# A nanobody against a bacterial methyltransferase

The starting design is a nanobody (VHH) that sits against a bacterial methyltransferase mainly through its CDR3 loop, with CDR1 and CDR2 alongside.

Target sequence: MTDRSNGYEAIADRYVAARSAIGSDVVRDWAATLPAGAAIVDIGCGSGWPVATTLTAAGHRVAGIDPSPTLLAAFRRALPHADAACEAVEDSRFFDRRFDAAVAIGLLFLLPETAQATLIARVGQVLKPGGRFLFGAPRIACTWRDTLTGRTSRSLGETAYRGLLADAGLHLSANYRDNGGNDYGMAVAGQGGDAYDRTVS

Starting binder: QVQLQESGGGLVQPGGSLRLSCAASGFTIREFLMSWVRQAPGEGREWVSSITPSRGVTYYADSVKGRFTIARDNVKNTLYLLMDSLKSDDTAVYYCAREGPFPHRISSWGQGTQVTVSS

This is the structural model for those sequences.
């Protein structure tokens, strides 16, 4: 059996116990800038708390994607009216929908560099024009050992993320920092067209 | 600015007890995974104990389980390690560490406090 959860299924209970509300202020402030009742996809949604529950409390419509069956079961209990898909992001059809916004908090740096690039490209494909993407990653390129799973995590750094976002038709327009010292990037999708296939046009 | 200040170390005989304290400023300890880590002379760092945000679920290394108790005082914003039945191989510098809720790495350390167990 192939673990598509980056080691999180095996330690799901410890993850839930270790997660706090740190970062919810950033999510709440960001959510206030979105259109009322925005459709938001939460990529790597985990148990839904605190990110998806904060977005829902702000009046938005959240759909969650997570490959961990245990975490997604908790998500469904916390948000019984939200759409949820138990799948790896790289396999997801994103509910065959486009979204006003996407979030990837606690996920991006778990993925190898190529999978991070793939995720960013997929976000560019599923956002509506002018759509917003909020993601969590250190701004300086680095690697570290994940204290819960023991696996290597990495940030590609802001310069690399800016390039990957641009390739996906997104531009980095703001940065946030929470009171835990975590960094977030916020990108905005451009107007129309397939940004990824610019050389053919 | 985040600061962690350990205290309470000292010289103690085998079988003795100590209480280590870690005063935190610049953040609320209840909101973070907090840990004790120790380093004996000439050795790498060894995780000792952790307490989770909010609910305060505790975890211990096998080498200290049953002898050490991690605790926190959210009013004083202080982390404790209550050490009983101390052995000579508990001799180390003990560090208080804050782990981030994500990206799940240690984000801050204290300066350490020396514990020496000898007869």
């Amino acid at each position: 059996m192939t673990d598509r959860s980056n080691g999180y299924e095996a330690i799901a209970d410890r993850y839930v116990a270790a997660r706090s509300a740190i970062g919810s202020d950033v999510v709440r402030d960001w959510a206030a800038t979105l259109p009322a009742g925005a459709a938001i996809v939460d990529i790597g949604c985990g148990s839904g708390w605190p990110v998806a529950t904060t977005l829902t409390a702000a009046g938005h419509r959240v759909a969650g994607i997570d490959p961990s069956p245990t975490l997604l079961a908790a998500f469904r209990r916390a948000l019984p009216h939200a759409d949820a898909a138990c799948e790896a992001v790289e396999d997801s059809r994103f509910f065959d929908r486009r979204f006003d916004a996407a979030v990837a908090i606690g996920l991006l740096f778990l993925l190898p560099e190529t999978a991070q690039a793939t995720l960013i490209a997929r976000v560019g494909q599923v956002l509506k024009p002018g759509g917003r993407f909020l993601f969590g990653a250190p701004r300086i390129a680095c690697t570290w050992r994940d204290t819960l799973t023991g696996r290597t995590s990495r940030s590609l750094g802001e310069t690399a993320y800016r390039g990957l976002l641009a390739d996906a038709g997104l531009h980095l327009s703001a940065n946030y920092r929470d009171n835990g010292g975590n960094d977030y990037g916020m990108a905005v999708a451009g107007q129309g067209g397939d940004a990824y296939d610019r050389t053919v046009s | 600015q985040v600061q962690l200040q350990e205290s309470g170390g000292g010289l103690v005989q085998p079988g003795g007890s100590l209480r280590l304290s870690c005063a935190a400023s610049g953040f609320t300890i209840r909101e973070f995974l907090m840990s004790w880590v120790r380093q004996a002379p000439g050795e790498g760092r060894e995780w000792v104990s952790s307490i989770t945000p909010s609910r305060g679920v505790t975890y211990y290394a096998d080498s200290v389980k049953g002898r050490f108790t991690i605790a926190r005082d959210n009013v004083k914003n202080t982390l404790y390690l209550l050490m009983d039945s101390l052995k000579s191989d508990d001799t180390a510098v003990y560090y208080c560490a804050r782990e981030g809720p994500f990206p799940h790495r240690i984000s801050s350390w204290g300066q350490g406090t020396q514990v020496t167990v000898s007869s």

Residues are numbered sequentially along each chain, not by an antibody scheme. Binder Phe102 lies among target Arg19, Ile105, Phe109 and Tyr184, while binder His104 pairs its backbone with that of target Thr147. CDR1 and CDR2 mostly meet the target between Arg14 and Ile22.

All structures and outcomes here come from comparing computed models, not from measurement. Each step applies one or two swaps to the best design so far and is judged against it.

## The CDR3 tip and its CDR1 and CDR2 neighbours

Step 1. Binder Pro103 rests against target Phe109 and Trp144, with a backbone hydrogen bond to the latter. What does P103Y do?

Prediction: The modelled interface improves, and the swap is kept. Tyr103 retains those contacts, adds target Ala137, Pro138 and Asn182, and hydrogen-bonds to the backbone of target Asp183. The ring probably fills space that proline leaves empty.

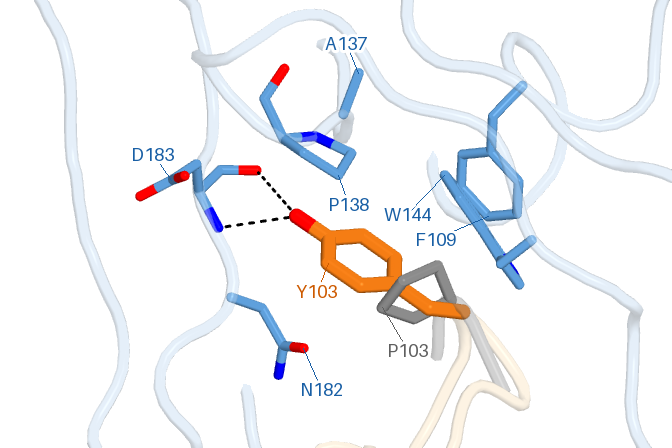
P103Y is shown with the old side chain gray, the new one orange, and target residues including Phe109, Trp144 and Asp183 blue. Here and below, any dashes link polar atoms that lie close in one sampled model; a bond that most other predictions lack is treated as absent in the text.

Step 2. In CDR2, binder Pro53 touches target Ala18 and Ser20. How does P53K fare?

Prediction: The predicted loss is large, so proline stays. The variant cannot be placed reliably, leaving no contacts to interpret. A long, charged side chain may fit poorly where a compact ring sits.

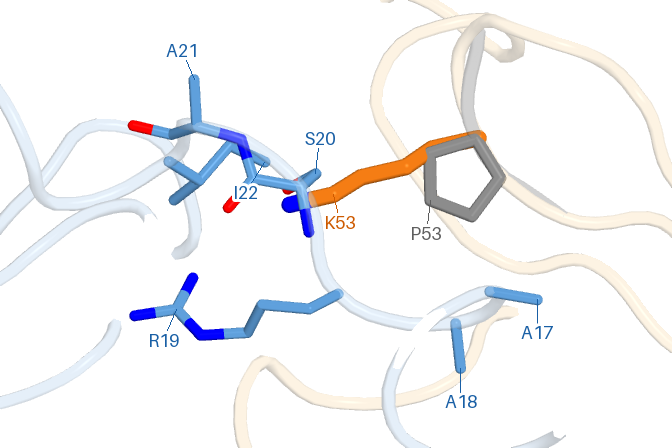
The P53K variant is laid onto the earlier design's pose near target Ala18 and Ser20.

Step 3. Binder Pro101 leans on target Ile22. What follows from P101T?

Prediction: This swap is predicted to improve binding and is carried forward. Thr101 still meets target Ile22 and gains a hydrogen bond to target Asn182. Its methyl and hydroxyl groups plausibly suit a spot with both nonpolar and polar neighbours.

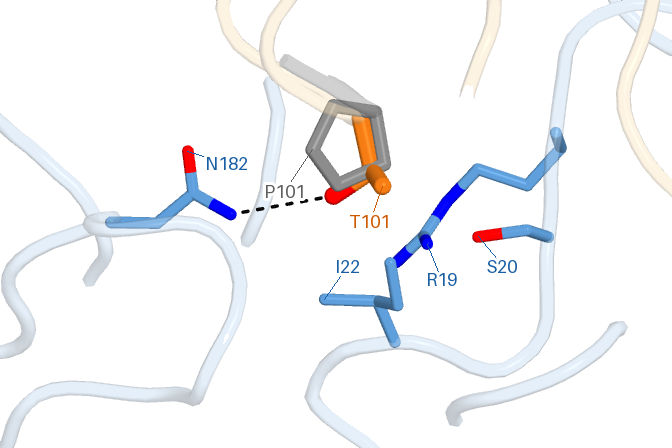
P101T appears with target Arg19, Ser20, Ile22 and Asn182.

Step 4. Binder Phe32 contacts target Ile22 and Gly180, and binder Tyr103 occupies the pocket by target Phe109 and Trp144. What happens with F32L + Y103G?

Prediction: The modelled interface deteriorates sharply, and both swaps are dropped. Leu32 reaches only target Ile22, Gly103 keeps just its backbone bond to target Trp144, and binder Thr101 loses its hydrogen bond. Emptying the pocket is a likely cause, though the pair does not isolate it.

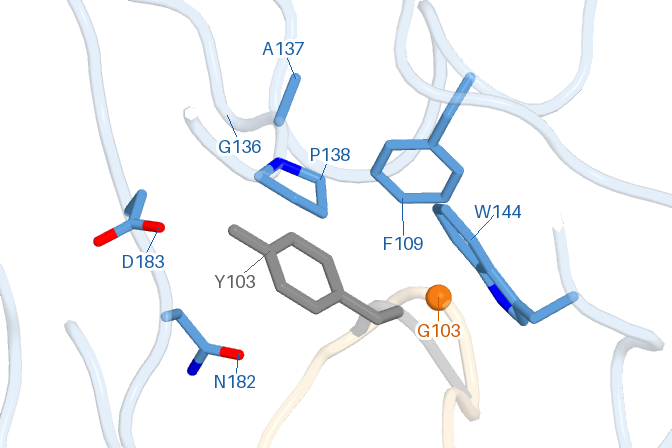
Y103G is shown among target Phe109, Pro138, Trp144 and Asp183.

## Along CDR3 and across to CDR2

Step 5. Binder Arg105 now lies against target Trp144 alone. Does R105K matter?

Prediction: Little changes, and arginine stays. Lys105 meets the same tryptophan, presumably because it offers a similar flexible stalk.

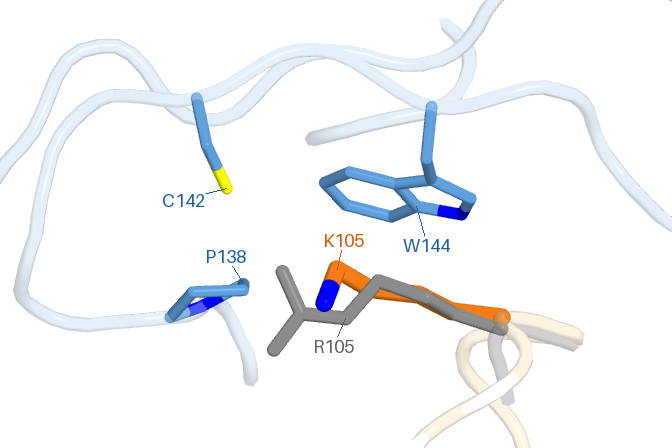
R105K is drawn beside target Pro138, Cys142 and Trp144.

Step 6. Binder Gly100 has no lasting contact with the target. What does G100I bring?

Prediction: Modelled binding is about level, so the swap is not adopted. Ile100 only grazes target Gly180, Gly181 and Asn182. Binder Thr101 gains target Arg19 but gives up target Ile22 and its bond to Asn182, so the changes may cancel.

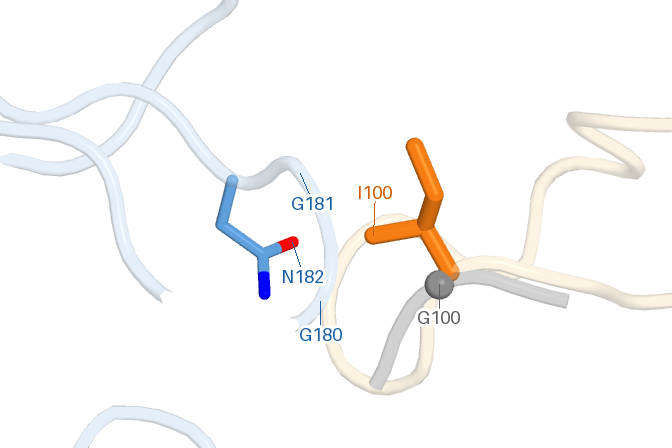
G100I appears next to target Gly180, Gly181 and Asn182.

Step 7. Binder Arg105 carries a positive charge beside target Trp144. What if R105M removes it?

Prediction: There is no clear gain or loss, and arginine remains. Met105 also rests on target Trp144, suggesting that this contact does not need the charge.

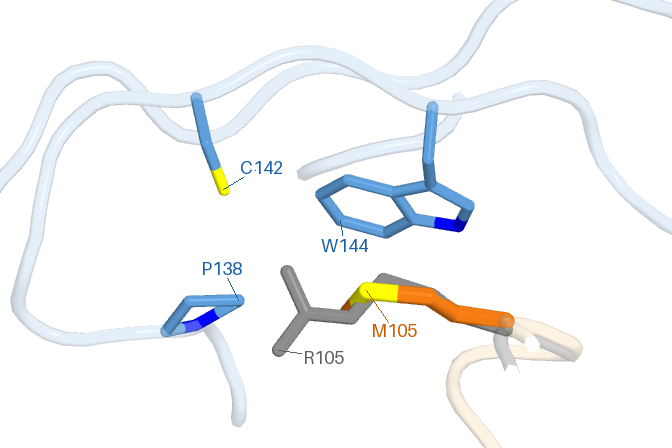
R105M is shown with target Pro138, Cys142 and Trp144.

Step 8. Binder Thr52 touches target Ala17 and Ala18, while binder Tyr103 reaches from target Phe109 to Asp183. How does T52S + Y103A compare?

Prediction: The pair is predicted to impair binding and is set aside. Ser52 loses target Ala18, although binder Tyr59 picks up target Ala17. Ala103 retains only target Phe109 and Trp144. Both smaller side chains cover less surface, and either could be responsible.

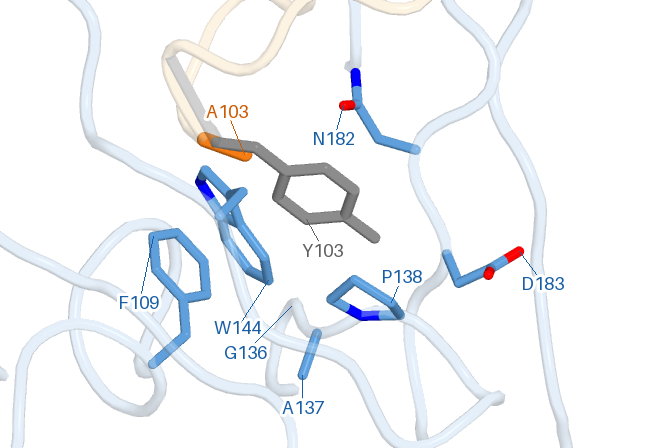
Y103A is drawn among target Phe109, Pro138, Trp144 and Asp183.

Step 9. Binder Arg105 meets target Trp144, whereas binder Ser107 has no consistent target partner. What comes of R105F + S107Q?

Prediction: The result is a predicted loss, and neither swap is kept. Phe105 stays on target Trp144 and Gln107 hydrogen-bonds to target Asn182, but binder Phe102 parts from target Arg19. One swap or both may shift the loop enough to outweigh the added bond.

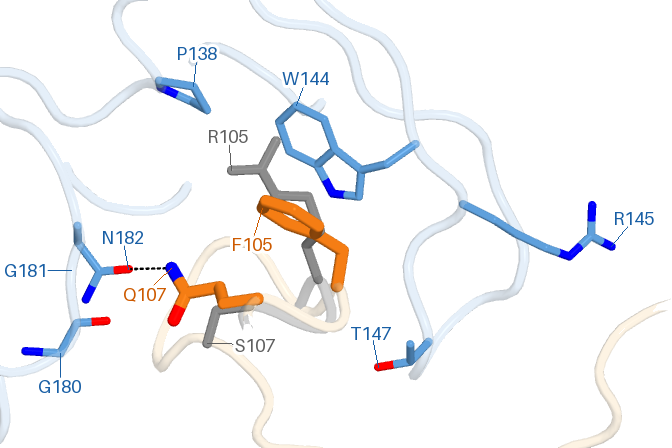
R105F + S107Q appears with target residues including Trp144, Thr147 and Asn182.

Step 10. Binder Thr101 touches target Ile22 and bonds to target Asn182. What is the effect of T101Y?

Prediction: The modelled interface deteriorates, so threonine stays. Tyr101 trades both partners for packing and a hydrogen bond with target Arg19. Backbone bonds also disappear between binder Glu31 and target Ser20 and, for one of their two, between binder His104 and target Thr147. The bulky ring may displace its neighbours.

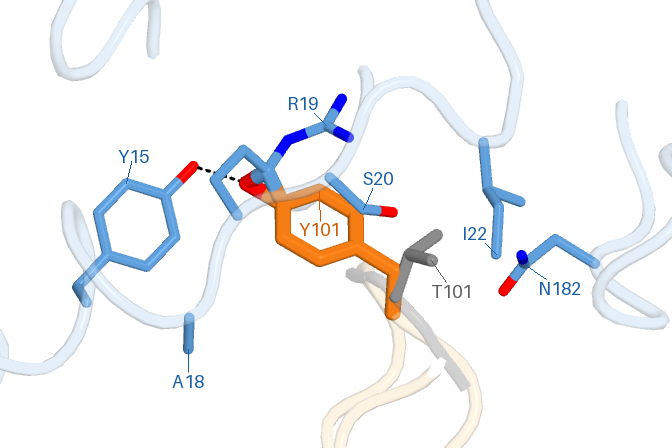
T101Y is shown near target Arg19, Ser20, Ile22 and Asn182.

Step 11. Binder Arg105 still rests on target Trp144. How does R105Y do?

Prediction: It brings a large predicted loss and is discarded. Tyr105 touches the same tryptophan, so the contacts do not explain the result. A rigid ring may be harder to accommodate than the flexible chains of arginine, lysine or methionine.

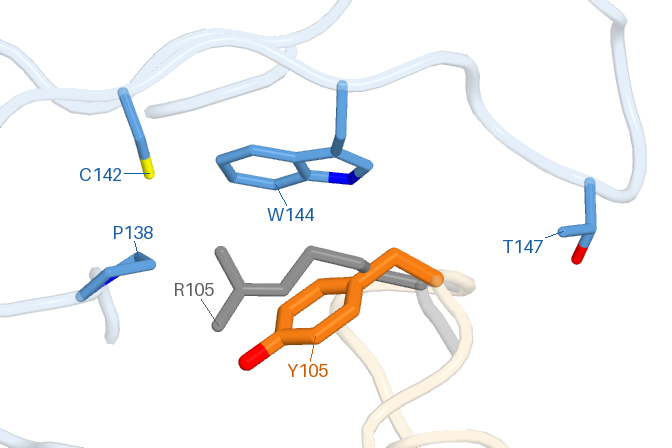
R105Y is drawn with target Pro138, Cys142, Trp144 and Thr147.

## CDR1 and the adjoining loops

Step 12. Binder Phe32 sits against target Ile22 and Gly180. What does F32N change?

Prediction: Expected binding is roughly unchanged, and phenylalanine stays. Asn32 merely brushes target Ile22. Binder Glu31 and Thr101 lose their hydrogen bonds, and Thr101 moves its packing from target Ile22 to Asn182. New bonds from binder Arg98 to the backbone of target Asn179, and from the binder Gly100 backbone to target Asn182, may compensate.

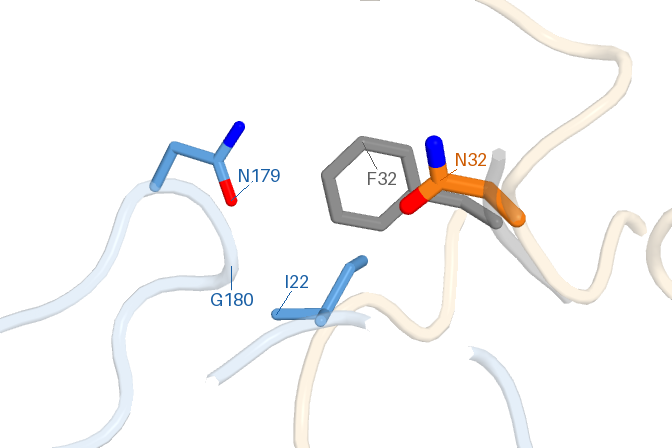
F32N appears beside target Ile22, Asn179 and Gly180.

Step 13. In the best design so far, binder Leu33 touches target Ala18, and binder Gly100 lacks a stable contact. What about L33V + G100N?

Prediction: The pair gives a predicted gain, and both swaps are carried forward. Val33 keeps target Ala18, and Asn100 hydrogen-bonds to target Asn182. Binder Thr101 adds target Arg19, while binder Phe102 loses target Gly106. An amide may suit this polar loop better than isoleucine, but neither swap is tested alone.

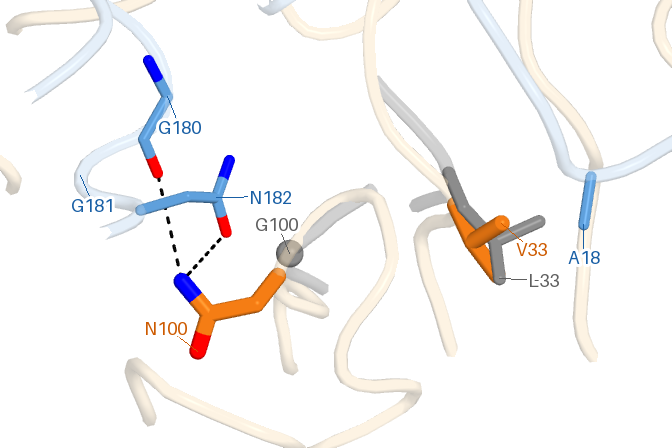
L33V + G100N is shown with target Ala18, Gly180, Gly181 and Asn182.

Step 14. Binder Phe32 covers target Ile22 and Gly180, and binder Tyr103 fills the pocket beside target Trp144. Where does F32N + Y103N lead?

Prediction: The pair is predicted to impair binding severely and is dropped. Asn32 makes no lasting contact, and Asn103 holds only target Phe109 and Trp144. Binder Thr101 exchanges its contacts for a bond to target Ser20. Since F32N alone is neutral in step 12, losing tyrosine is the likelier cause, though the surrounding sequence now differs.

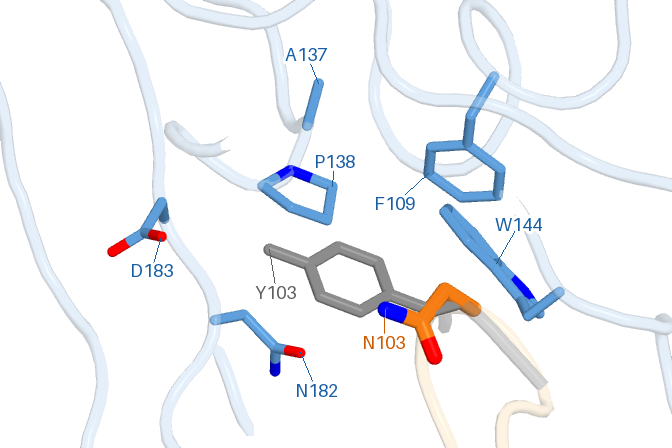
Y103N is drawn among target Phe109, Pro138, Trp144 and Asp183.

Step 15. Binder Phe32 offers target Ile22 and Gly180 an uncharged ring. What results from F32R?

Prediction: A predicted loss leaves phenylalanine in place. Arg32 keeps both contacts and bonds to the backbone of target Asn179, and binder Phe102 regains target Gly106. However, binder Arg98 and Thr101 lose their bonds to target Gly180 and Asn182, respectively. The new arginine may crowd or repel binder Arg98.

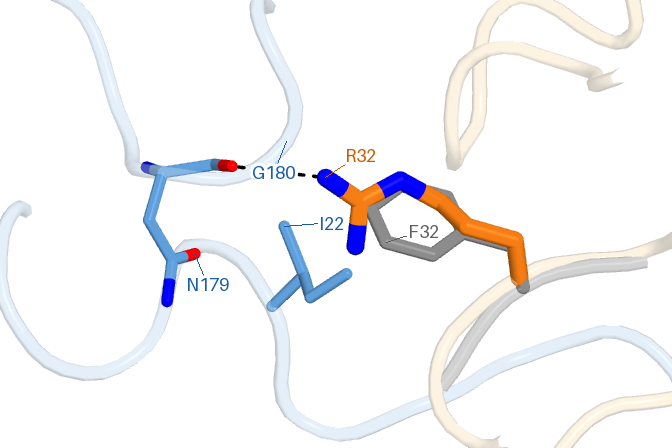
F32R appears with target Ile22, Asn179 and Gly180.

Step 16. Binder Phe32 meets target Ile22 and Gly180, and binder Tyr59 lies against target Arg14. How does F32P + Y59F turn out?

Prediction: The modelled interface deteriorates greatly, and neither swap is kept. Phe59 preserves the contact with target Arg14, but Pro32 has no regular target contact and binder Thr101 loses its hydrogen bond. Proline may distort CDR1, although the missing tyrosine hydroxyl could also matter.

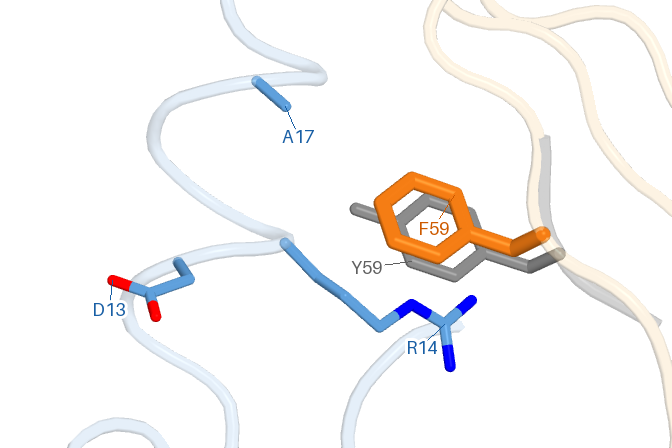
Y59F is shown beside target Asp13, Arg14 and Ala17.

## The whole interface

The best design overall carries L33V + G100N + P101T + P103Y. It shows a large predicted gain over the start, and its interface is modelled with confidence.

Final binder: QVQLQESGGGLVQPGGSLRLSCAASGFTIREFVMSWVRQAPGEGREWVSSITPSRGVTYYADSVKGRFTIARDNVKNTLYLLMDSLKSDDTAVYYCARENTFYHRISSWGQGTQVTVSS

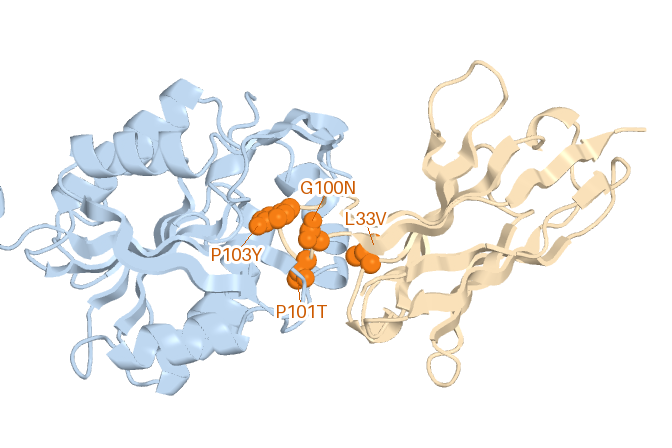
The final complex shows the target in pale blue, the binder in pale orange, and side chains that differ from the start as orange spheres.

Against this target, the predictions favor an interface carried by CDR3. Binder position 103 does best with tyrosine, whose ring lies by target Phe109 and Trp144 and whose hydroxyl reaches the backbone of target Asp183. Small polar side chains are favored near target Asn182: threonine at binder 101, and asparagine at 100 when paired with valine at 33. Binder 105 accepts a long, flexible side chain, charged or not. Binder Arg98, Glu99, Phe102 and His104 supply further contacts but are never varied.

The predictions argue against lysine at binder 53, arginine at 32, and tyrosine at 101 or 105. Every pair that shrinks binder Tyr103 also fares worse, as do those with Pro32 or Phe105. An added hydrogen bond does not ensure a predicted gain, especially when neighbouring contacts are lost in exchange.